A phenylalanine on a beta strand, in company with an aspartate, a tyrosine and a methionine, marks the site considered here on a MoaD/ThiS family protein from Ignisphaera. The binder is a 119-residue nanobody. Every structure and every change in binding described here is computed, and none is measured.

Target sequence: MQLKDMGKSLRININIYMDLAKKLGWKNIELVIDKEKTTFNEILSTVKDLKDAIINQLDDYIILINGLNIKLLKGLETEILGDTTIDIFPPAAGGINKH

Starting nanobody: QVKLEESGGGLVQAGRSLRLSCAASEHLSSFALMGWFRQAPGKERESVAVIIISTGITSYADSVKGRFTISRDNAKKTLYLQMNSLKPEDTAVYYCAAKGPRSPYFDSWGQGTQVTVSS

Modelled complex:
């Protein structure tokens, strides 16, 4: 008897918007990961077209993990411990300059 | 059950303005994201503008940047889309949508309001 599937799997939904979705040719994907936890960095590495599109300008994108900006979390090292929704938006017009 | 109801669509000449409204049945703070989407004849629905409810930070499609402004009035439970300098290419059915922080996608949608821009 196999005990492989008695462990926890993570269901990750990634939604991308606006001109990012147009550039990549998709709007959403679902990942099912056979792990009890992962990081945003590891998730991004499994979606190569997305990583390639945003990694060199990551701070310009708005990235929400379950509705919270990754800048309020641990950025790329943010831990993913349960089913998670990730929303990624291209830079806002007239973006916020910290003064 | 969340209800969203759009209003403010219509026929308008290019170069003119319209303001769309979206009335929600509950406080906007219950959502993580709200936005405006549009679907033109023969095309897939696309995102136009999104607002992050907790921070007020916005994001726009390149085709509408500088012309459209998303905003909200928490007291009135209402989302707005101010559409200036309208172009025939903006002709579409416009939808208001909302999503909770853990929802995998936008799962609350209005019925849509038609915007037609004539040249």
């Amino acid at each position: 008897m196999q005990l492989k599937d008695m462990g926890k799997s993570l269901r990750i939904n990634i939604n991308i918007y606006m001109d990012l979705a147009k550039k990549l040719g998709w709007k959403n994907i679902e990942l099912v990961i056979d792990k009890e936890k992962t990081t945003f960095n590891e998730i991004l590495s499994t979606v190569k077209d997305l990583k390639d599109a945003i990694i060199n300008q990551l701070d310009d994108y708005i990235i929400l993990i379950n509705g919270l900006n990754i800048k309020l979390l641990k950025g790329l090292e943010t831990e993913i411990l349960g089913d998670t929704t990730i929303d990624i938006f291209p830079p806002a017009a007239g973006g916020i300059n910290k003064h | 059950q969340v209800k969203l109801e759009e209003s403010g669509g219509g026929l308008v000449q290019a170069g003119r303005s319209l303001r769309l409204s979206c009335a929600a049945s509950e406080h906007l703070s219950s959502f993580a994201l709200m936005g405006w989407f549009r679907q033109a004849p023969g095309k897939e629905r696309e995102s136009v503008a999104v607002i992050i409810i907790s921070t007020g930070i916005t994001s726009y499609a390149d085709s509408v940047k500088g012309r459209f402004t998303i905003s909200r009035d928490n007291a009135k439970k209402t989302l707005y889309l101010q559409m200036n300098s309208l172009k025939p290419e903006d002709t579409a059915v416009y939808y208001c949508a909302a999503k909770g922080p853990r929802s995998p996608y936008f799962d609350s949608w209005g019925q849509g309001t038609q915007v037609t821009v004539s040249s």

Residues are numbered sequentially along each chain, without an antibody numbering scheme. In the starting model, the nanobody's Leu33 and Val50 rest against target Phe89, its Lys99 pairs with target Asp87, and its framework meets target Met18, Asp19 and Lys27. Each step makes replacements in the parent sequence, meaning the best nanobody so far, and is judged against it.

Q: What follows from tryptophan in place of Val50 and tyrosine in place of Thr58, both in CDR2?

A: Predicted affinity falls sharply, and the model cannot place the nanobody with confidence. Val50 fits against target Met18 and Phe89, while Thr58 only grazes target Ile62 and Ala92. Tryptophan may be too bulky for the valine's space, but the two effects cannot be separated. The parent sequence stays.

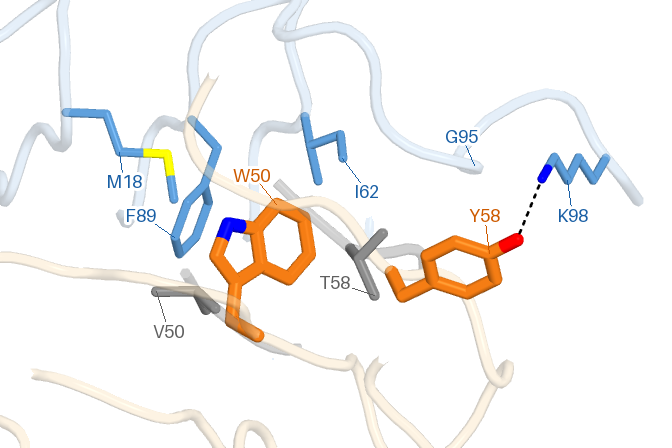
Tryptophan in place of Val50 and tyrosine in place of Thr58 near target Met18, Ile62 and Phe89, with old side chains gray, new ones orange and target residues blue. Here and below, any dashes link polar atoms that lie close in one sampled model; the text goes by what most predictions agree on, which may be fewer bonds.

Q: In CDR3, what about aspartate in place of Lys99 together with tyrosine in place of Pro101?

A: The pair is predicted to be severely damaging and is dropped. No reliable binding arrangement emerges. Lys99 forms a salt bridge with target Asp87, so an aspartate probably turns attraction into repulsion. Pro101 merely brushes target Asn66, Gly67 and Thr85, and the tyrosine's own effect is unknown here.

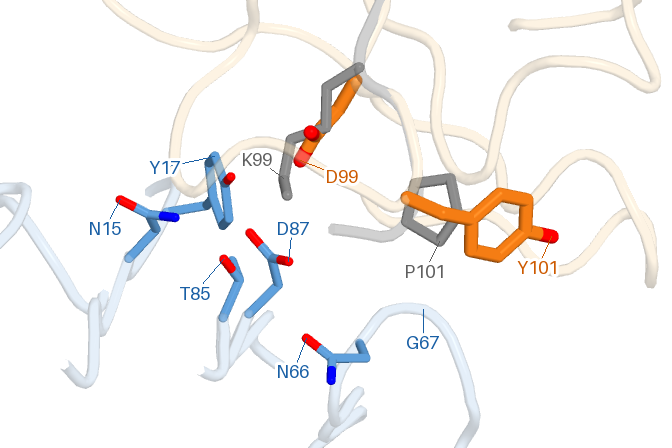
Aspartate in place of Lys99 and tyrosine in place of Pro101, laid onto the parent's pose, with target Asn66, Gly67, Thr85 and Asp87.

Q: How does the nanobody fare with tryptophan in place of Leu33 in CDR1 and asparagine in place of Arg102 in CDR3?

A: It comes out ahead in the prediction and becomes the parent sequence. Leucine touches target Leu64, Asp87 and Phe89. Tryptophan keeps the latter two, reaches target Tyr17 and hydrogen bonds to Asp87. Its ring system and NH group plausibly suit a patch where aromatic residues adjoin a carboxylate.

Asn102 makes no lasting contact, giving up the arginine's backbone hydrogen bond to target Thr85. The nanobody also shifts, separating its Ile52 from target Leu64 and its Ser59 from target Phe89, and breaking the backbone hydrogen bond between its Pro104 and target Asn15. This step alone cannot apportion the credit.

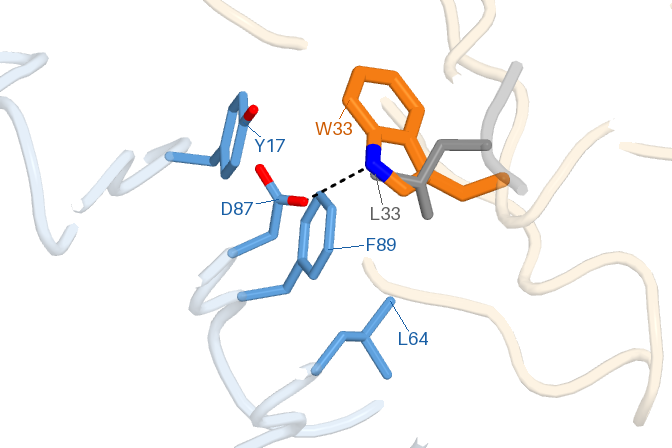
Tryptophan in place of Leu33, with target Tyr17, Leu64, Asp87 and Phe89.

Q: What happens in CDR2 with glutamine in place of Val50 and aspartate in place of Ile52?

A: The variant ranks far lower, with no dependable placement on the target, and is discarded. Val50 lies against target Met18 and Phe89, and Ile52 against target Ile62. These are hydrophobic contacts, where polar or charged groups would likely shed water without finding partners in return.

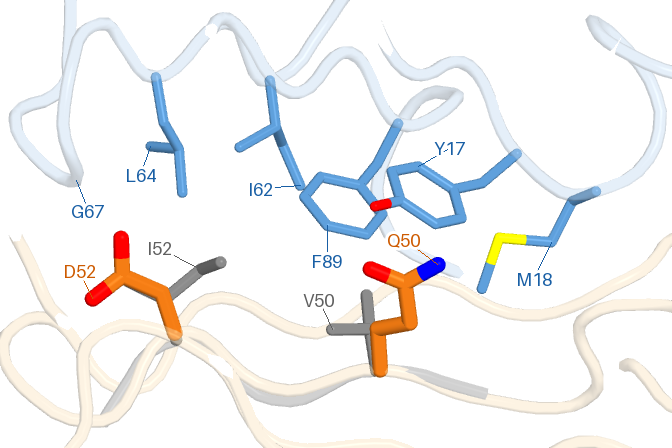
Glutamine in place of Val50 and aspartate in place of Ile52, laid onto the parent's pose, with target Met18, Ile62, Leu64 and Phe89.

Q: What does phenylalanine in place of Thr58 do by itself?

A: Predicted affinity decreases, so threonine stays. Its glancing contact with target Ile62 and Ala92 disappears, and the ring finds no steady partner. The added hydrophobic surface apparently has nothing to cover.

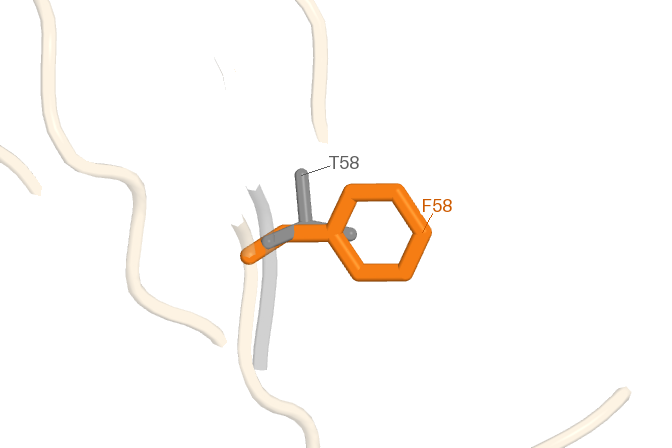
Phenylalanine in place of Thr58, with the old binder laid onto the new pose and no target residue close enough to draw.

Q: Suppose the nanobody has arginine in place of Ile52 and arginine in place of Tyr105 in CDR3. What results?

A: It comes out far behind in the prediction and is set aside. Its position on the target becomes uncertain. Ile52 leans on target Ile62, an unpromising neighbor for a long, charged side chain, whereas Tyr105 only skims target Arg11 and Glu30. Position 52 is the likelier cause, though it is not isolated.

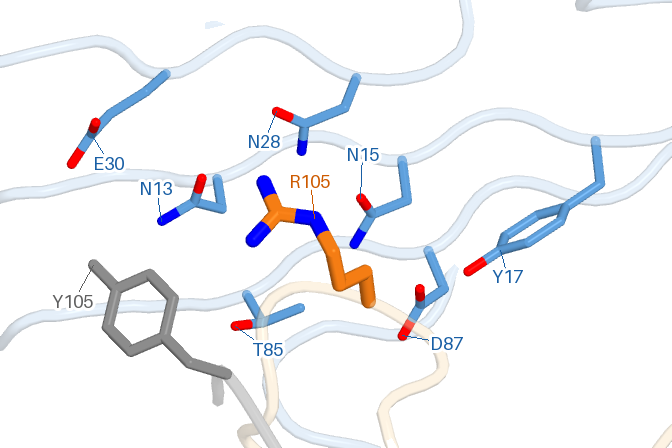
Arginine in place of Tyr105, laid onto the parent's pose, with target residues including Asn13, Asn15, Tyr17 and Glu30.

Q: What is the effect of leucine in place of Trp33, with Asn102 retained?

A: Predicted affinity falls, and tryptophan is kept. Leucine returns to target Leu64, Asp87 and Phe89, but loses Tyr17 and the hydrogen bond to Asp87. The nanobody shifts, restoring its Pro104 backbone bond to target Asn15 and bringing its Phe106 against target Tyr17, yet these do not compensate. This single replacement shows that tryptophan itself contributes to predicted binding.

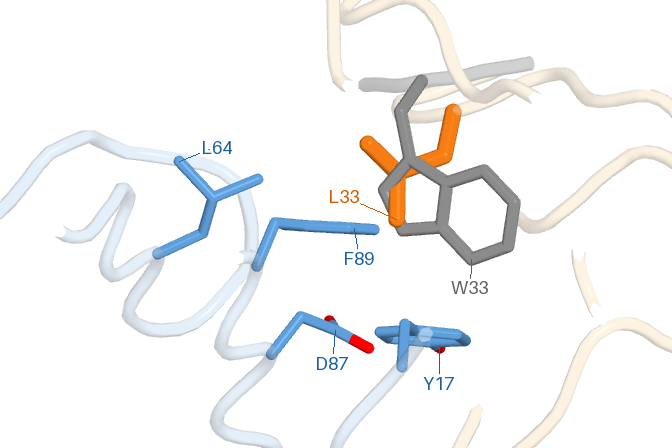
Leucine in place of Trp33, with target Tyr17, Leu64, Asp87 and Phe89.

Q: How does leucine in place of Thr58 compare?

A: It ranks lower and is not carried forward. The threonine's light touch on target Ile62 and Ala92 gives way to a hydrogen bond with target Glu30. That bond joins backbone to backbone, so it makes no direct use of the leucine side chain. The contacts do not explain the loss.

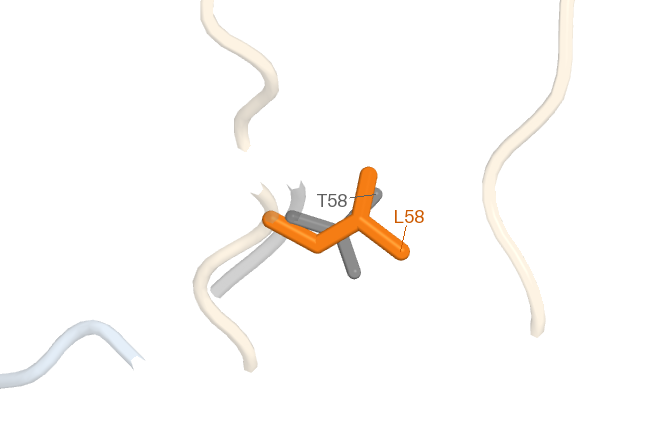
Leucine in place of Thr58, with the old binder laid onto the new pose and no target residue near enough to show.

Q: What comes of isoleucine in place of Trp33 along with glycine in place of Tyr105?

A: The combination is predicted to be damaging, and the parent sequence stands. Like leucine, isoleucine meets target Leu64, Asp87 and Phe89 but lacks the Tyr17 contact and the hydrogen bond. Gly105 grazes target Asn15, where tyrosine skimmed Arg11 and Glu30. The nanobody shifts, its Lys99, Pro104 and Phe106 gaining contacts with target Asp87, Asn15 and Tyr17 respectively. Losing tryptophan probably matters, although glycine may share the blame.

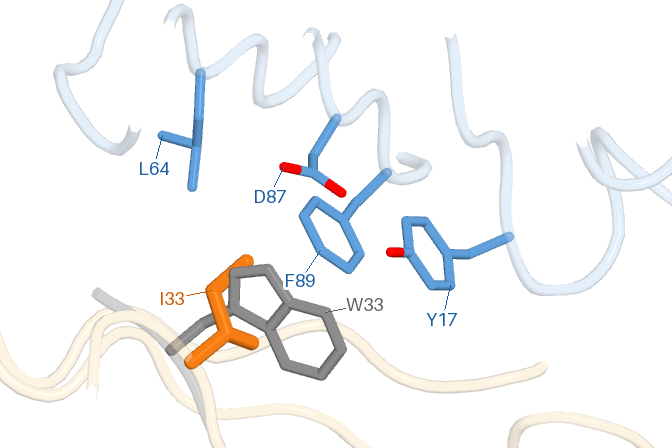
Isoleucine in place of Trp33, with target Tyr17, Leu64, Asp87 and Phe89.

Q: What does arginine in place of Ser59, in CDR2, bring?

A: Predicted affinity decreases steeply, with no convincing complex, so serine remains. Ser59 hydrogen bonds to the backbone of target Pro90. A short side chain can do this at close quarters, where arginine may simply not fit.

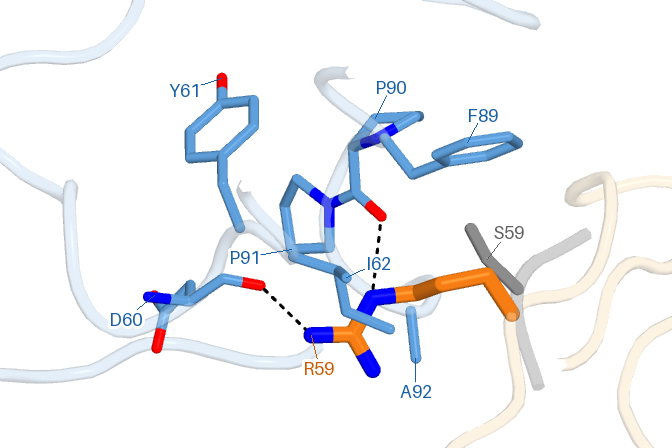
Arginine in place of Ser59, with target Ile62, Phe89, Pro90, Pro91 and Ala92.

Q: And aspartate in place of Ser59?

A: This ranks far lower too and is rejected, again without a trustworthy placement. Proline has no backbone NH, so serine presumably donates its hydrogen bond to the carbonyl of target Pro90, which a charged aspartate cannot do. With both charges disfavored, the position seems to call for a small, neutral donor.

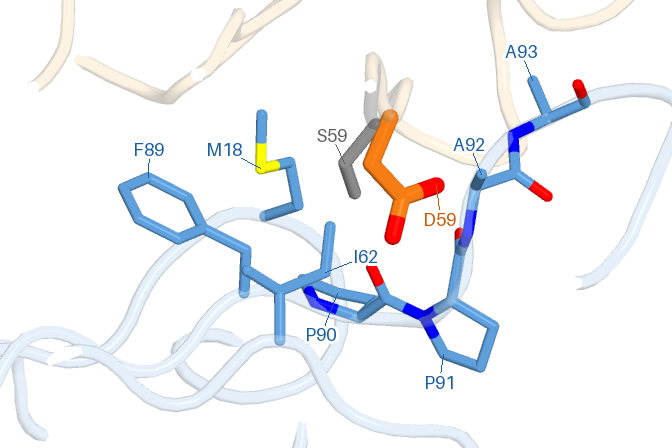
Aspartate in place of Ser59, laid onto the parent's pose, with target Phe89, Pro90, Pro91 and Ala92.

Q: What about isoleucine in place of Thr58?

A: It comes out behind in the prediction, leaving the parent sequence unchanged. Isoleucine loses the faint contacts with target Ile62 and Ala92 and holds none of its own, although a shift brings the nanobody's Ile57 against target Ile29. Since isoleucine shares threonine's branching, small size or the hydroxyl may be what counts. The contacts leave this open.

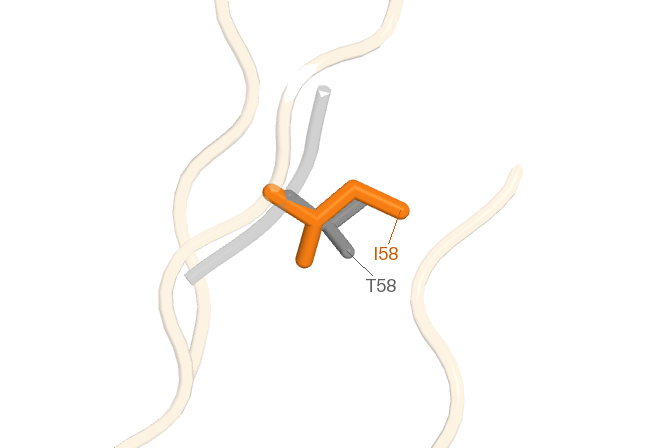
Isoleucine in place of Thr58, with the old binder laid onto the new pose and no target residue within drawing range.

Q: How does arginine in place of Lys99 affect the design?

A: Predicted affinity rises, and arginine enters the parent sequence. The salt bridge to target Asp87 persists, and the side chain now also lies against target Thr85 and Asp87. Its broad, flat guanidinium group probably supplies surface contact that lysine lacks while preserving the positive charge.

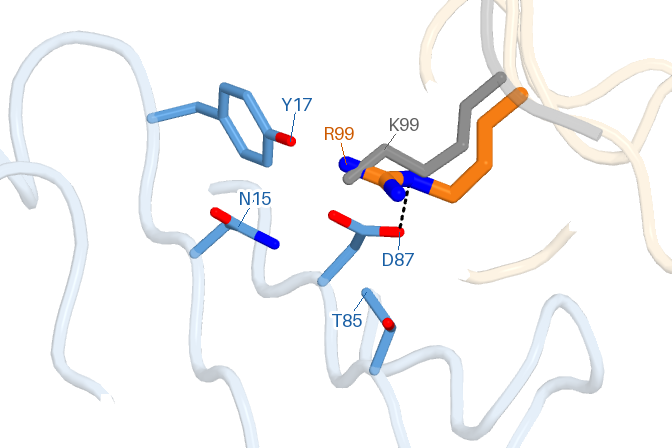
Arginine in place of Lys99, with target Asn15, Tyr17, Thr85 and Asp87.

Q: What follows from serine in place of Ile52?

A: The replacement is predicted to be highly damaging and is not kept. The model no longer settles on a binding arrangement. In the current parent sequence, Ile52 contacts target Ile62 and Phe89, which a small polar serine would likely leave uncovered. This isolates position 52 and agrees with the steps that put aspartate or arginine there.

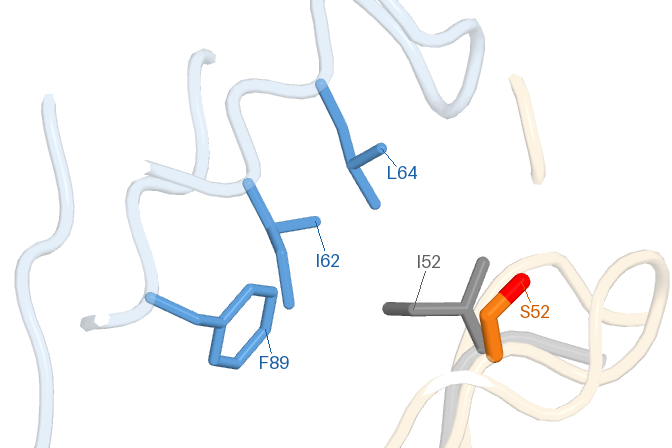
Serine in place of Ile52, laid onto the parent's pose, with target Ile62, Leu64 and Phe89.

Q: What happens in CDR3 with tyrosine in place of Pro101 and asparagine in place of Ser103?

A: The pair is predicted to be advantageous, and both are carried forward. Proline only brushes target Asn66, whereas tyrosine lies across target Gly67 and Leu68. Glycine has no side chain, so it may offer the ring a flat resting place. Asn103 grazes target Thr85 where serine had no steady contact, and the nanobody's Tyr105 now meets target Arg11.

Neither replacement is isolated. Still, tyrosine's presence here suggests that Asp99 was the main problem in their earlier pairing, albeit in a different parent sequence.

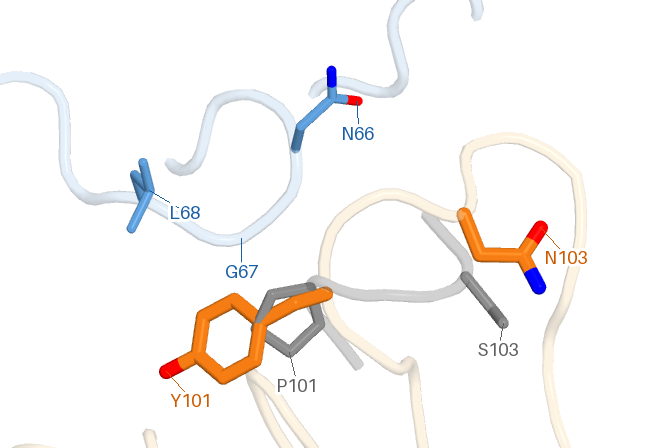
Tyrosine in place of Pro101 and asparagine in place of Ser103, with target Asn66, Gly67 and Leu68.

Q: What results from histidine in place of Tyr105 and leucine in place of Phe106, both in CDR3?

A: Predicted affinity increases, and both replacements are adopted. Position 105 loses its contact with target Arg11, and position 106 has no lasting contact before or after. The nanobody's Pro104 gives up its contact and backbone hydrogen bond with target Thr85, while its framework Glu46 gains a salt bridge to target Lys22. The effect may be indirect, since the new side chains' contacts do not account for it.

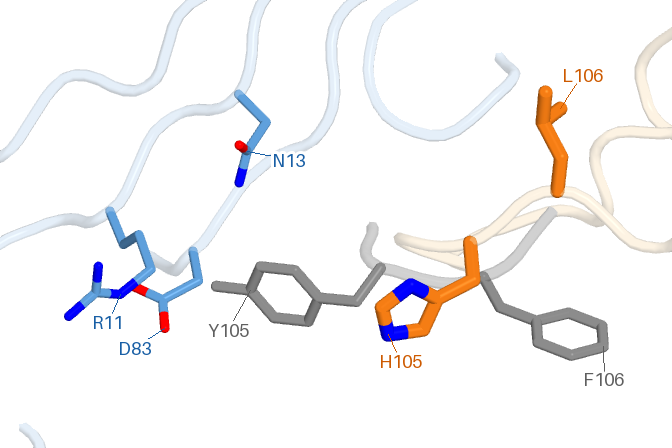
Histidine in place of Tyr105 and leucine in place of Phe106, with target Arg11, Asn13 and Asp83.

This design is the best overall, ranking far higher than the start with a confidently modelled interface. It carries Trp33, Arg99, Tyr101, Asn102, Asn103, His105 and Leu106.

Final nanobody: QVKLEESGGGLVQAGRSLRLSCAASEHLSSFAWMGWFRQAPGKERESVAVIIISTGITSYADSVKGRFTISRDNAKKTLYLQMNSLKPEDTAVYYCAARGYNNPHLDSWGQGTQVTVSS

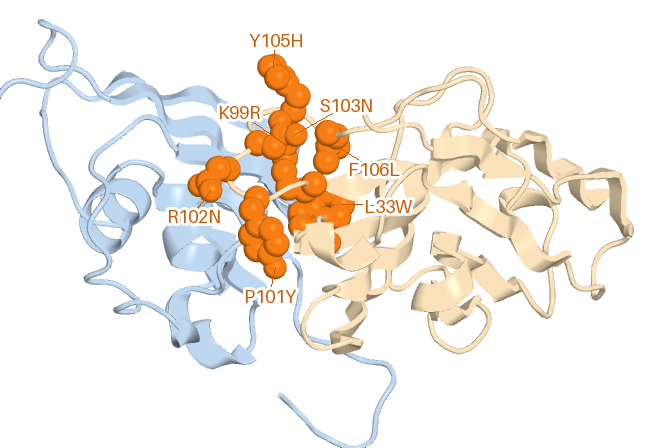
The final complex, with the target pale blue, the binder pale orange and side chains that differ from the start as orange spheres.

For this target, the predictions favor tryptophan at binder position 33, covering target Tyr17, Leu64 and Phe89 while hydrogen bonding to Asp87. They favor a positive charge at binder position 99 for that same aspartate, with arginine ahead of lysine. The binder's Val50 and Ile52 supply moderately sized hydrophobic side chains for target Met18, Phe89 and Ile62, and its Ser59 supplies a small hydroxyl for the backbone of target Pro90.

Binder Tyr101 against target Gly67 and Leu68 looks useful, though it is favored only as part of a pair. The framework salt bridges from binder Glu44 and Glu46 to target Lys27 and Lys22 also belong to the modelled interface, but no step tests them.

The predictions argue against aliphatic substitutes for the binder's Trp33, a polar side chain at 52, larger hydrophobic ones at 58 and either charge at 59. On the weaker evidence of paired replacements, they also disfavor a bulky or polar residue at binder position 50 and a negative charge at 99.